Swaps in a nanobody against a Nitrososphaerota protein

The target is a polymerase nucleotidyl transferase domain-containing protein from Nitrososphaerota, possibly a single domain of it.

Target sequence: MSRESSFDIYIEEGKRLSYLFRNLRKILQDVKYEINLLLPGSEVYLFGSTAKERYTALSDVDLLVVSDVNDSEKITMVKSTLKRKYIDYPFEFHIVDRSTYERWYKRFLSEDELVKI

Starting nanobody, the first reference, numbered sequentially along its chain: QVQLQESGGGLVQAGGSLRLSCAASAAIVRVDNMGWYRQAPGKERAAAAAADPSRKTFAADSVKGRFTISRDNAKNTVYLQMNSLKPEDTAVYYCAANVQGDRGYDYWGQGTQVTVSS

Folding the sequences together gives this model.
């Protein structure tokens, strides 16, 4: 197993990521539900290359969480909790307030780069 | 208080390149997003390119493929490589940043003039 080529390891990673992308919509609904248990009333967006359905084996799945929570310790705890729960997924969680979403992400991203879940 | 210092502006012919840099001089401040807005004569200030703290990058459609942004979190510095410049890129380029916890507040540099001659 450990003596297999780096190419074989890369192929296995590619298979896992292909499964993720085929099931992405279903998995993201679960993620949205878990986020709202932790941060009630949050909006969740998929952004970047995954929002445009352009994937590679090295791509992150970037999730933007728009929440009114202002407590940095809670935000840190929520990111830790989500990272732990979804450790096997290439998710990157970005938790921002409404003002940051409006002034930064919404202004820089086109409509096909930002998809509400 | 965050101070943003831009450098690298100037005059360049169309098709040319410039590299802007912006450093935040705030030892105890957690900088969130950093990026560049630009304001052409007679127009509103508009987004150009930005990077978040995980170094995910964004660019307005008008500059995609021509401008490349990068960020050094250890130095709280963002760089904008501008290639294939066009006369419509002529603007004052403002570095901007927001700080975690300062909801609704962006910090702005003084601006650096970029002039692209035809």
């Amino acid at each position: 197993m450990s003596r297999e080529s780096s190419f074989d390891i890369y192929i296995e990673e590619g298979k896992r990521l292909s499964y993720l992308f085929r099931n992405l919509r279903k998995i993201l609904q679960d993620v949205k539900y878990e986020i709202n248990l932790l941060l009630p009333g949050s909006e969740v967006y998929l952004f970047g290359s995954t929002a445009k359905e352009r994937y590679t084996a090295l791509s992150d799945v970037d999730l933007l969480v728009v929440s009114d929570v202002n407590d940095s310790e809670k935000i840190t705890m929520v990111k830790s909790t989500l990272k732990r729960k979804y450790i096997d997924y290439p998710f990157e969680f970005h938790i921002v307030d409404r003002s940051t979403y409006e002034r930064w992400y919404k202004r820089f991203l086109s409509e096909d780069e930002l998809v509400k879940i | 208080q965050v101070q943003l210092q831009e450098s690298g502006g100037g005059l360049v012919q169309a098709g040319g390149s410039l590299r802007l840099s912006c450093a935040a001089s705030a030892a105890i401040v957690r900088v969130d997003n950093m990026g560049w807005y630009r304001q052409a004569p007679g127009k509103e200030r508009a987004a150009a390119a930005a990077a978040d703290p995980s170094r995910k990058t964004f660019a307005a459609d008008s500059v995609k493929g021509r401008f490349t942004i990068s960020r050094d979190n250890a130095k709280n510095t963002v760089y904008l490589q501008m290639n294939s410049l066009k006369p419509e890129d002529t603007a004052v380029y403002y570095c901007a940043a927001n700080v975690q916890g300062d909801r609704g507040y962006d910090y702005w540099g003084q601006g650096t003039q970029v002039t692209v001659s035809s």

Every structure and binding outcome here is a computational prediction, and none has been measured.

1. Do N33W, K56Q, G104D and D106L together strengthen binding? No, predicted binding gets far weaker, and the mutant cannot be placed reliably on the target. In the reference, the binder's N33 (CDR1) rests against target W104, and its K56 (CDR2) forms a salt bridge with target D62. In CDR3, the G104 backbone hydrogen-bonds to target S99, while D106 pairs with target R103 and hydrogen-bonds to target W104. Neutral glutamine and leucine cannot keep those salt bridges, but no single swap can be blamed.

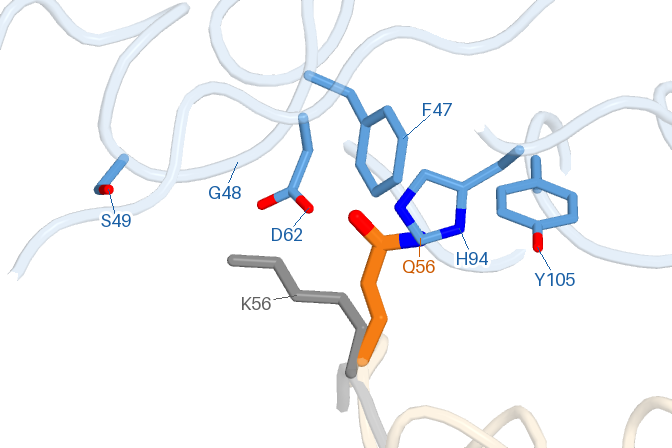
K56Q laid onto the reference pose near target F47, D62 and H94, with the old side chain gray, the new one orange and target residues blue. Dashes in these pictures mark polar contacts in a single prediction; the text follows the consensus of the predictions, so the two can differ.

2. Would N33Y, D52N, S54I and R103F likely compromise the binder's hold? Yes, the prediction is much worse, with no dependable pose. Besides enlarging binder position 33, these swaps alter CDR2, where D52 hydrogen-bonds to target H94 and Y105 and S54 grazes target E92 and H94. The binder's own R103, in CDR3, has a salt bridge to target D97 that phenylalanine cannot form. Which change matters most is unresolved.

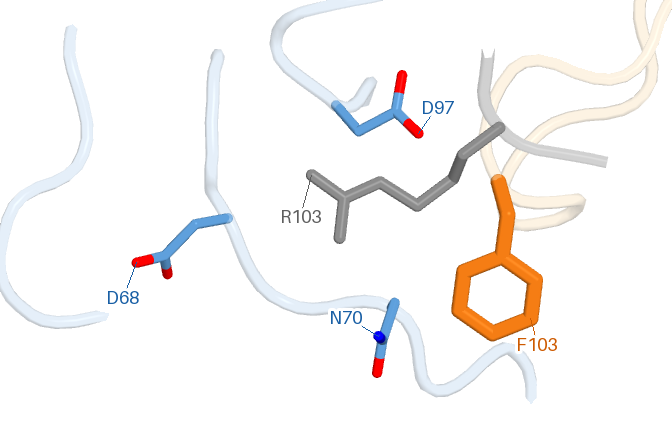
The binder's R103F swap beside target D68, N70 and D97.

3. In what direction, if any, would S54Y and A97W move binding? In neither; predicted binding stays put, and the reference stands. Tyrosine reaches farther from CDR2 than serine, hydrogen-bonding to target K79 and lying against target E92 and H94. Binder W97, in CDR3, only brushes target W104, as alanine does. Meanwhile, binder R103 loses its salt bridge to target D97, and binder D106 its packing against target R103, so gains and losses may cancel.

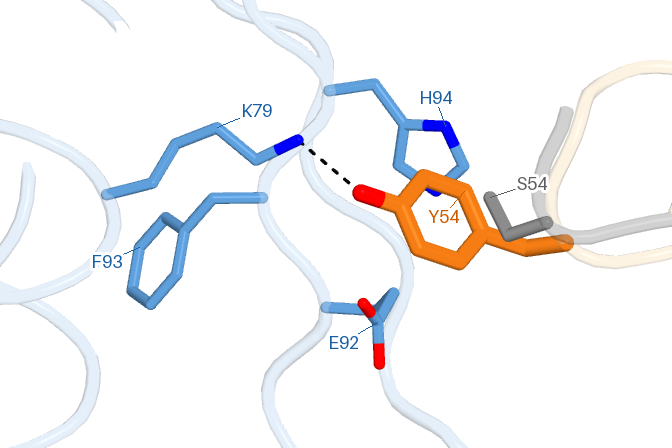
S54Y with target K79, E92, F93 and H94.

4. Before G104Y and D106I go on the order sheet, do they hurt binding? Yes, modelled binding suffers badly, and no trustworthy pose emerges. Both swaps are in CDR3. Binder G104 brings its backbone close to target S99, where a tyrosine ring may not fit, and isoleucine cannot reproduce the polar bonds from binder D106 to target R103 and W104. Either swap could be responsible.

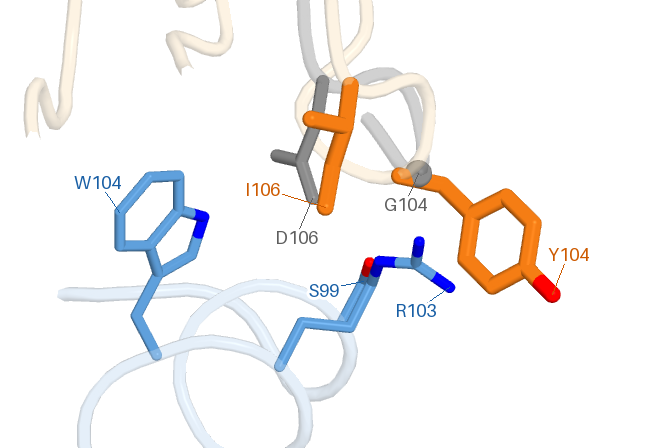
G104Y and D106I near target S99, R103 and W104.

5. If a mutant with F58L, A59M, N98D and G101F were built, would it beat the reference? Most likely, yes, and it becomes the new reference. In CDR2, L58 keeps phenylalanine's contacts with target Y105, F108 and L109 while letting go of target F47, and M59 stays peripheral. In CDR3, D98 retains asparagine's hydrogen bond to target T100 and contact with target W104, and its negative charge adds a salt bridge to target R103. F101 meets target N70, where glycine has no lasting contact, and binder K56 now leans on target H94. The added charge pair and packing plausibly help, though the credit is shared.

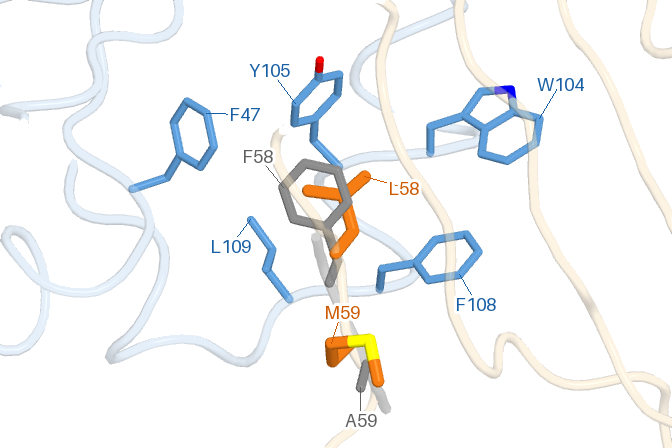
F58L and A59M beside target F47, W104, Y105, F108 and L109.

6. Do A50Y and M59I, both in CDR2, strengthen binding? No, computed binding falls sharply, and the mutant finds no convincing pose. Binder A50 tucks its methyl group against target W104 and F108, whereas M59 only skims target F108 and E113. A tyrosine crowding those aromatic rings is a reasonable suspect, although it is not tested alone.

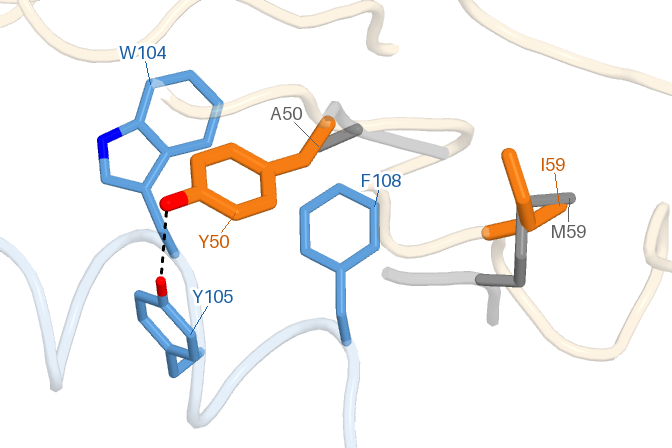
A50Y and M59I with target W104, Y105 and F108.

7. Would R30K, A50K, L58Y and G104S likely compromise the hold? Yes, it is predicted to loosen, and the pose becomes uncertain. Binder R30, in CDR1, has no regular partner, and binder G104 now just grazes target S99 and R103. The CDR2 swaps face the target's hydrophobic patch: A50K brings a long, charged chain toward W104 and F108, and L58Y a hydroxyl-bearing ring toward Y105, F108 and L109. Both could be awkward in that greasy setting.

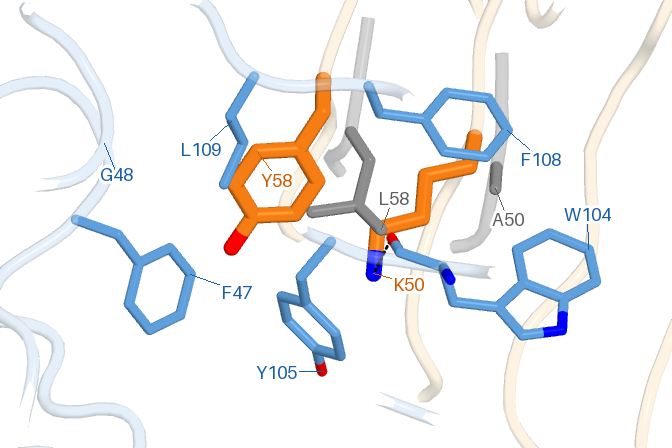
L58Y and A50K near target F47, W104, Y105, F108 and L109.

8. Which way, if any, would L58Y and G104S alone move binding? Downward, the prediction says, again without a reliable pose. The previous mutant's lysines are therefore not needed for a loss. Tyrosine may fit against target Y105, F108 and L109 less well than leucine, or CDR3 may need glycine's backbone freedom beside target S99 and R103.

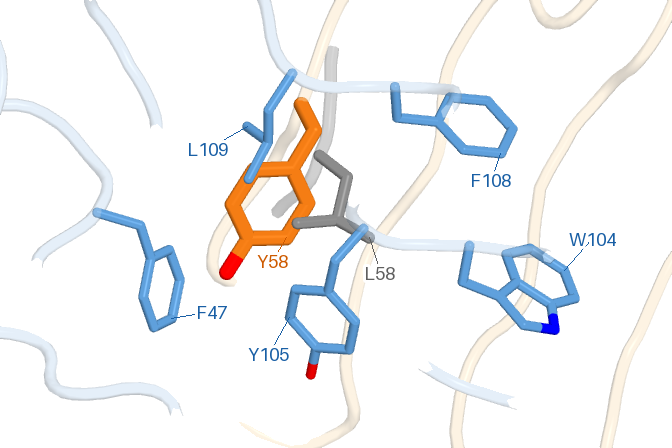
L58Y among target F47, W104, Y105, F108 and L109.

9. Before ordering G35M, L58F, A96Y and D106Q, should I expect them to hurt binding? Yes, predicted binding suffers greatly, and the binder's placement is unclear. Binder G35 (CDR1) and A96 (CDR3) are tiny residues next to target W104, so methionine and tyrosine may overfill that space. Glutamine at binder position 106 gives up the salt bridge to target R103. L58F restores a residue that fits the hydrophobic patch in the starting design, so it seems unlikely to explain the collapse alone.

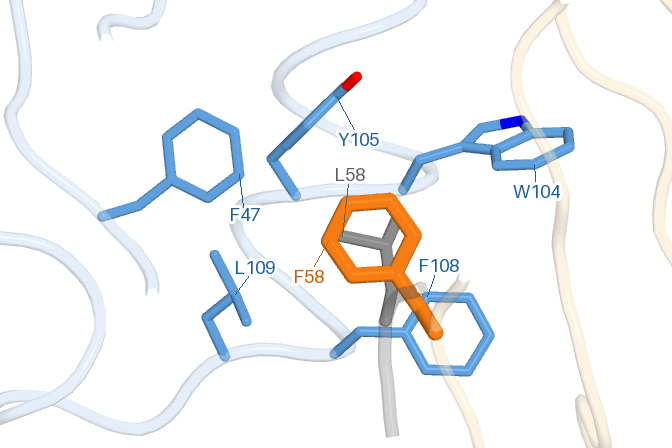
L58F beside target F47, W104, Y105, F108 and L109.

10. Assuming N33M, A50Y, L58I and D106Q were built in, would the mutant beat the reference? Probably not; it is predicted to fall far short, with no settled pose. The binder's N33, A50 and D106 all contact target W104, so that ring's surroundings change on several sides, while isoleucine alters the shape offered to target Y105, F108 and L109. A50Y recurs in a poor mutant, which suggests crowding without proving it.

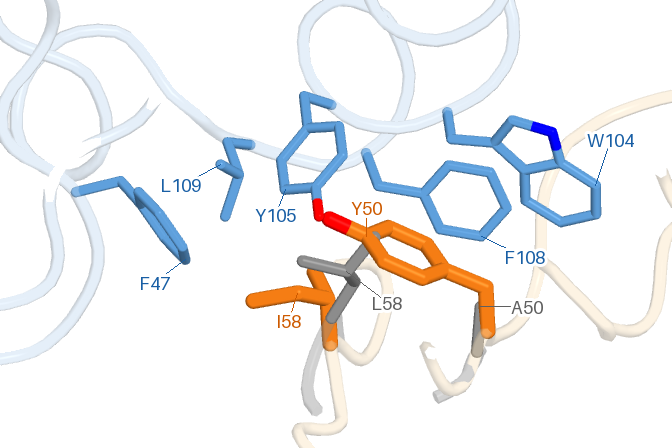
L58I and A50Y with target F47, W104, Y105, F108 and L109.

11. Do the modest enlargements A50V and D98E strengthen binding? No, modelled binding gets weaker. Binder V50 still contacts target W104 and F108, and the longer E98 keeps the hydrogen bond to target T100, the salt bridge to target R103 and the contact with target W104. However, Y37 in the binder's framework loses its packing against target F108. The extra bulk may nudge a snug fit apart, even with the same kinds of chemistry in place.

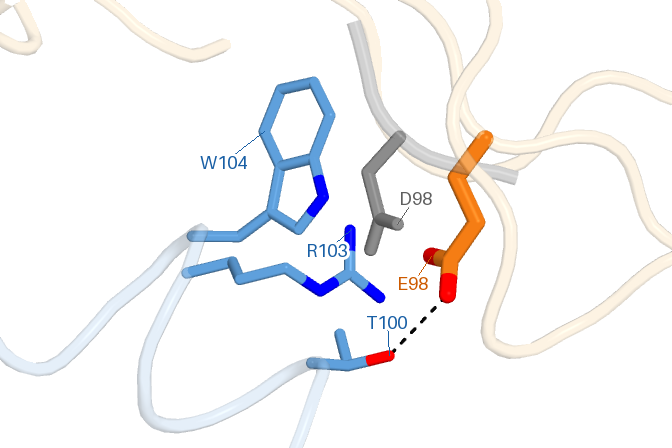
D98E beside target T100, R103 and W104.

12. Would G35A and F101L likely compromise the hold? Yes, severely, according to a prediction that yields no credible pose. G35A adds a methyl group where CDR1 passes target W104, and F101L removes the flat CDR3 ring that lies on target N70. Crowding or lost surface could contribute, but these light contacts do not readily explain so large a drop.

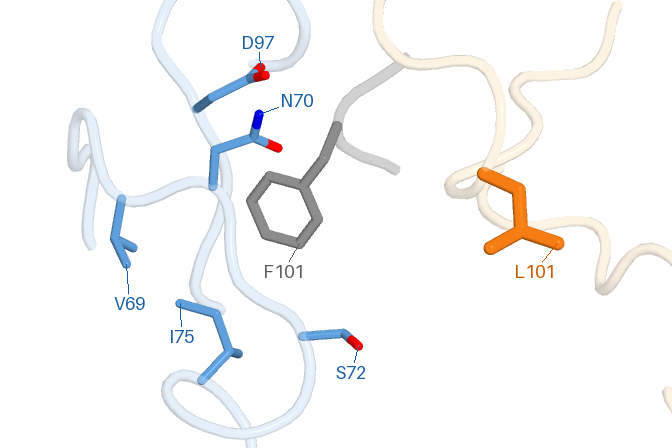
F101L laid onto the reference pose near target V69, N70, S72, I75 and D97.

13. In what direction, if any, would the CDR3 swaps A96P and G104D move binding? Steeply downward in the prediction, leaving the pose undetermined. Binder A96 sits against target W104, and proline there removes a backbone NH and restricts the chain. Aspartate replaces the flexible glycine beside target S99 and R103. Either might distort CDR3, outweighing any attraction between the new acid and the target's arginine.

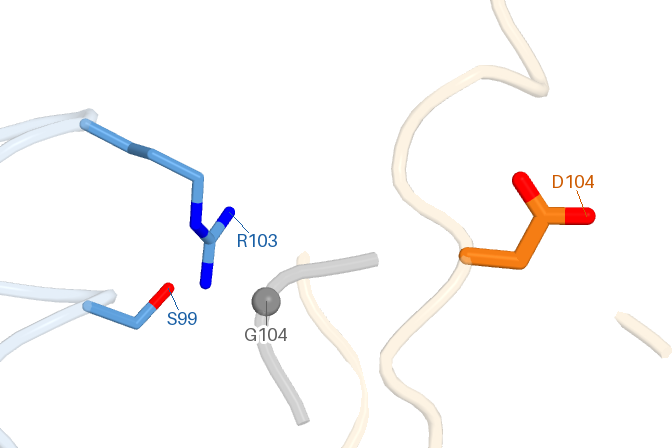
G104D laid onto the reference pose beside target S99 and R103.

14. Before I order R30D, N33Y and D52Y, do they hurt binding? Yes, computed binding suffers heavily, and no clear pose is found. R30D reverses a CDR1 charge that has no stable partner on the target. The tyrosines replace small polar residues, binder N33 at target W104 and binder D52 at target H94 and Y105. Adding both rings so close together may be too much, but their separate effects are unknown.

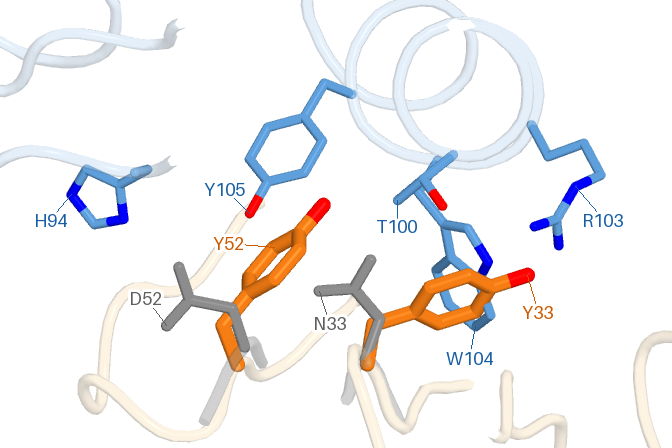
D52Y and N33Y laid onto the reference pose near target H94, T100, R103, W104 and Y105.

15. If built, would a mutant with N33F and D106V beat the reference? Most likely, yes, and both swaps carry forward. Where asparagine contacts target W104, binder F33 also spans target T100 and Y105, a plausible gain from setting a nonpolar ring among aromatics. Binder V106 stays against target R103 but gives up the salt bridge and the hydrogen bond to target W104, and binder D52 loses its bond to target Y105. Those polar links thus appear dispensable, and neither bulk at 33 nor lost charge at 106 is a sufficient explanation for the earlier setbacks.

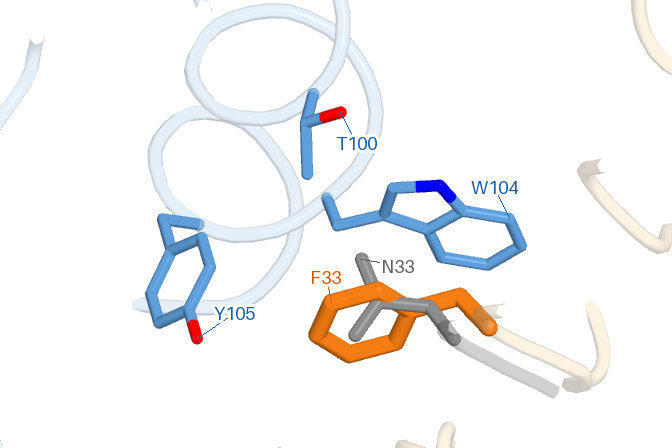
N33F with target T100, W104 and Y105.

16. Do D32N and S54E strengthen binding? Yes, they are predicted to, and this mutant takes over as the reference. Neither old residue has a persistent target contact. In CDR1, N32 now hydrogen-bonds to target T100, and in CDR2 the longer, acidic E54 reaches target K79 for a salt bridge. These links at the rim seem to outweigh the loss of a backbone hydrogen bond from binder G104 to target R103.

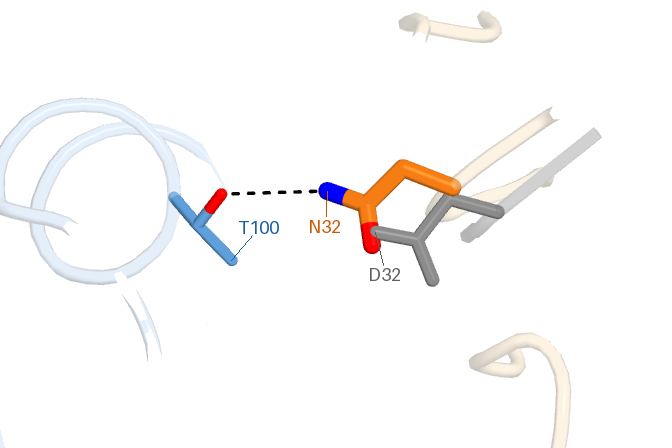
D32N beside target T100.

17. Would A96V and A97K, neighbors in CDR3, likely compromise the hold? Yes, the predicted hold is much poorer, and the binder shifts position. Both alanines lightly touch target W104; valine presses more closely, while lysine finds no lasting partner. Binder Y37 gains packing on target R103, and binder Q100 engages target D97. But binder N32 loses target T100, Y37 loses target F108, and D98 comes off target W104. The new contacts apparently do not repay those displaced.

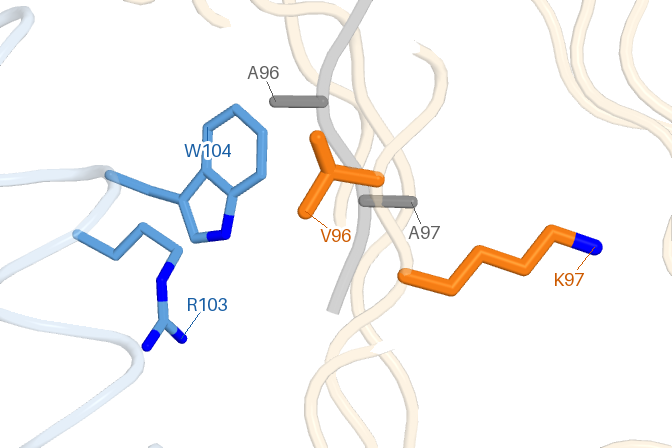
A96V and A97K near target R103 and W104.

18. In what direction, if any, would D52S, M59A and A96N move binding? Upward, by prediction, and all three swaps are kept. In CDR2, S52 drops aspartate's faint contacts with target H94 and Y105, and A59, the starting residue, brushes target F108 just as methionine does. In CDR3, N96 lies firmly against target W104, although binder Y37 loses its contact with that ring. Asparagine's flat amide may suit the site better than branched valine, and shedding an unpaired charge at 52 may help, but neither effect is isolated.

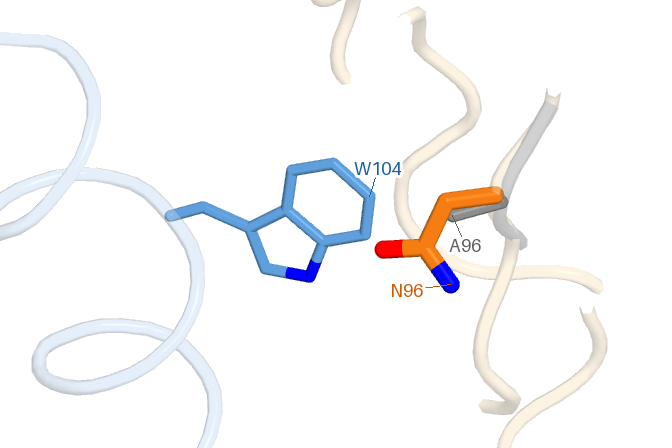
A96N beside target W104.

This last mutant is the best overall, with a confidently modelled interface and far better predicted binding than the start. It carries D32N, N33F, D52S, S54E, F58L, A96N, N98D, G101F and D106V.

Final sequence: QVQLQESGGGLVQAGGSLRLSCAASAAIVRVNFMGWYRQAPGKERAAAAAASPERKTLAADSVKGRFTISRDNAKNTVYLQMNSLKPEDTAVYYCNADVQFDRGYVYWGQGTQVTVSS

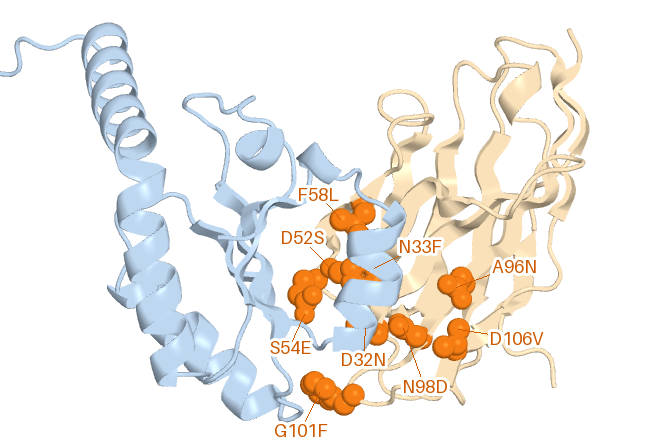
The whole final complex, with the target pale blue, the binder pale orange and side chains that differ from the start as orange spheres.

What does this target want from a binder? The predictions favor a close fit around its helical residues W104, Y105 and F108 and the adjoining loop residue L109. The binder covers these with phenylalanine at 33, leucine at 58, alanines at 47 and 50, and asparagine at 96. Its framework Y37 rests on target F108 and hydrogen-bonds to the backbone of target R103. That arginine also takes a short acid, binder D98, and a small hydrophobic neighbor, binder V106.

Around this core, the predictions favor an aromatic ring at binder position 101 against target N70, S72 and I75, an amide at 32 for target T100, and lysines at 56 and 64 for target D62 and E113. The salt bridge from binder E54 is less certain, as it is not among the final design's contacts.

The predictions discourage enlarging binder A50, replacing binder G35 or G104, and putting tyrosine, proline or valine at binder position 96. Each warning comes from mutants with several swaps, so none is proven singly. Extra contacts appear to pay only when the fit around target W104 and F108 survives.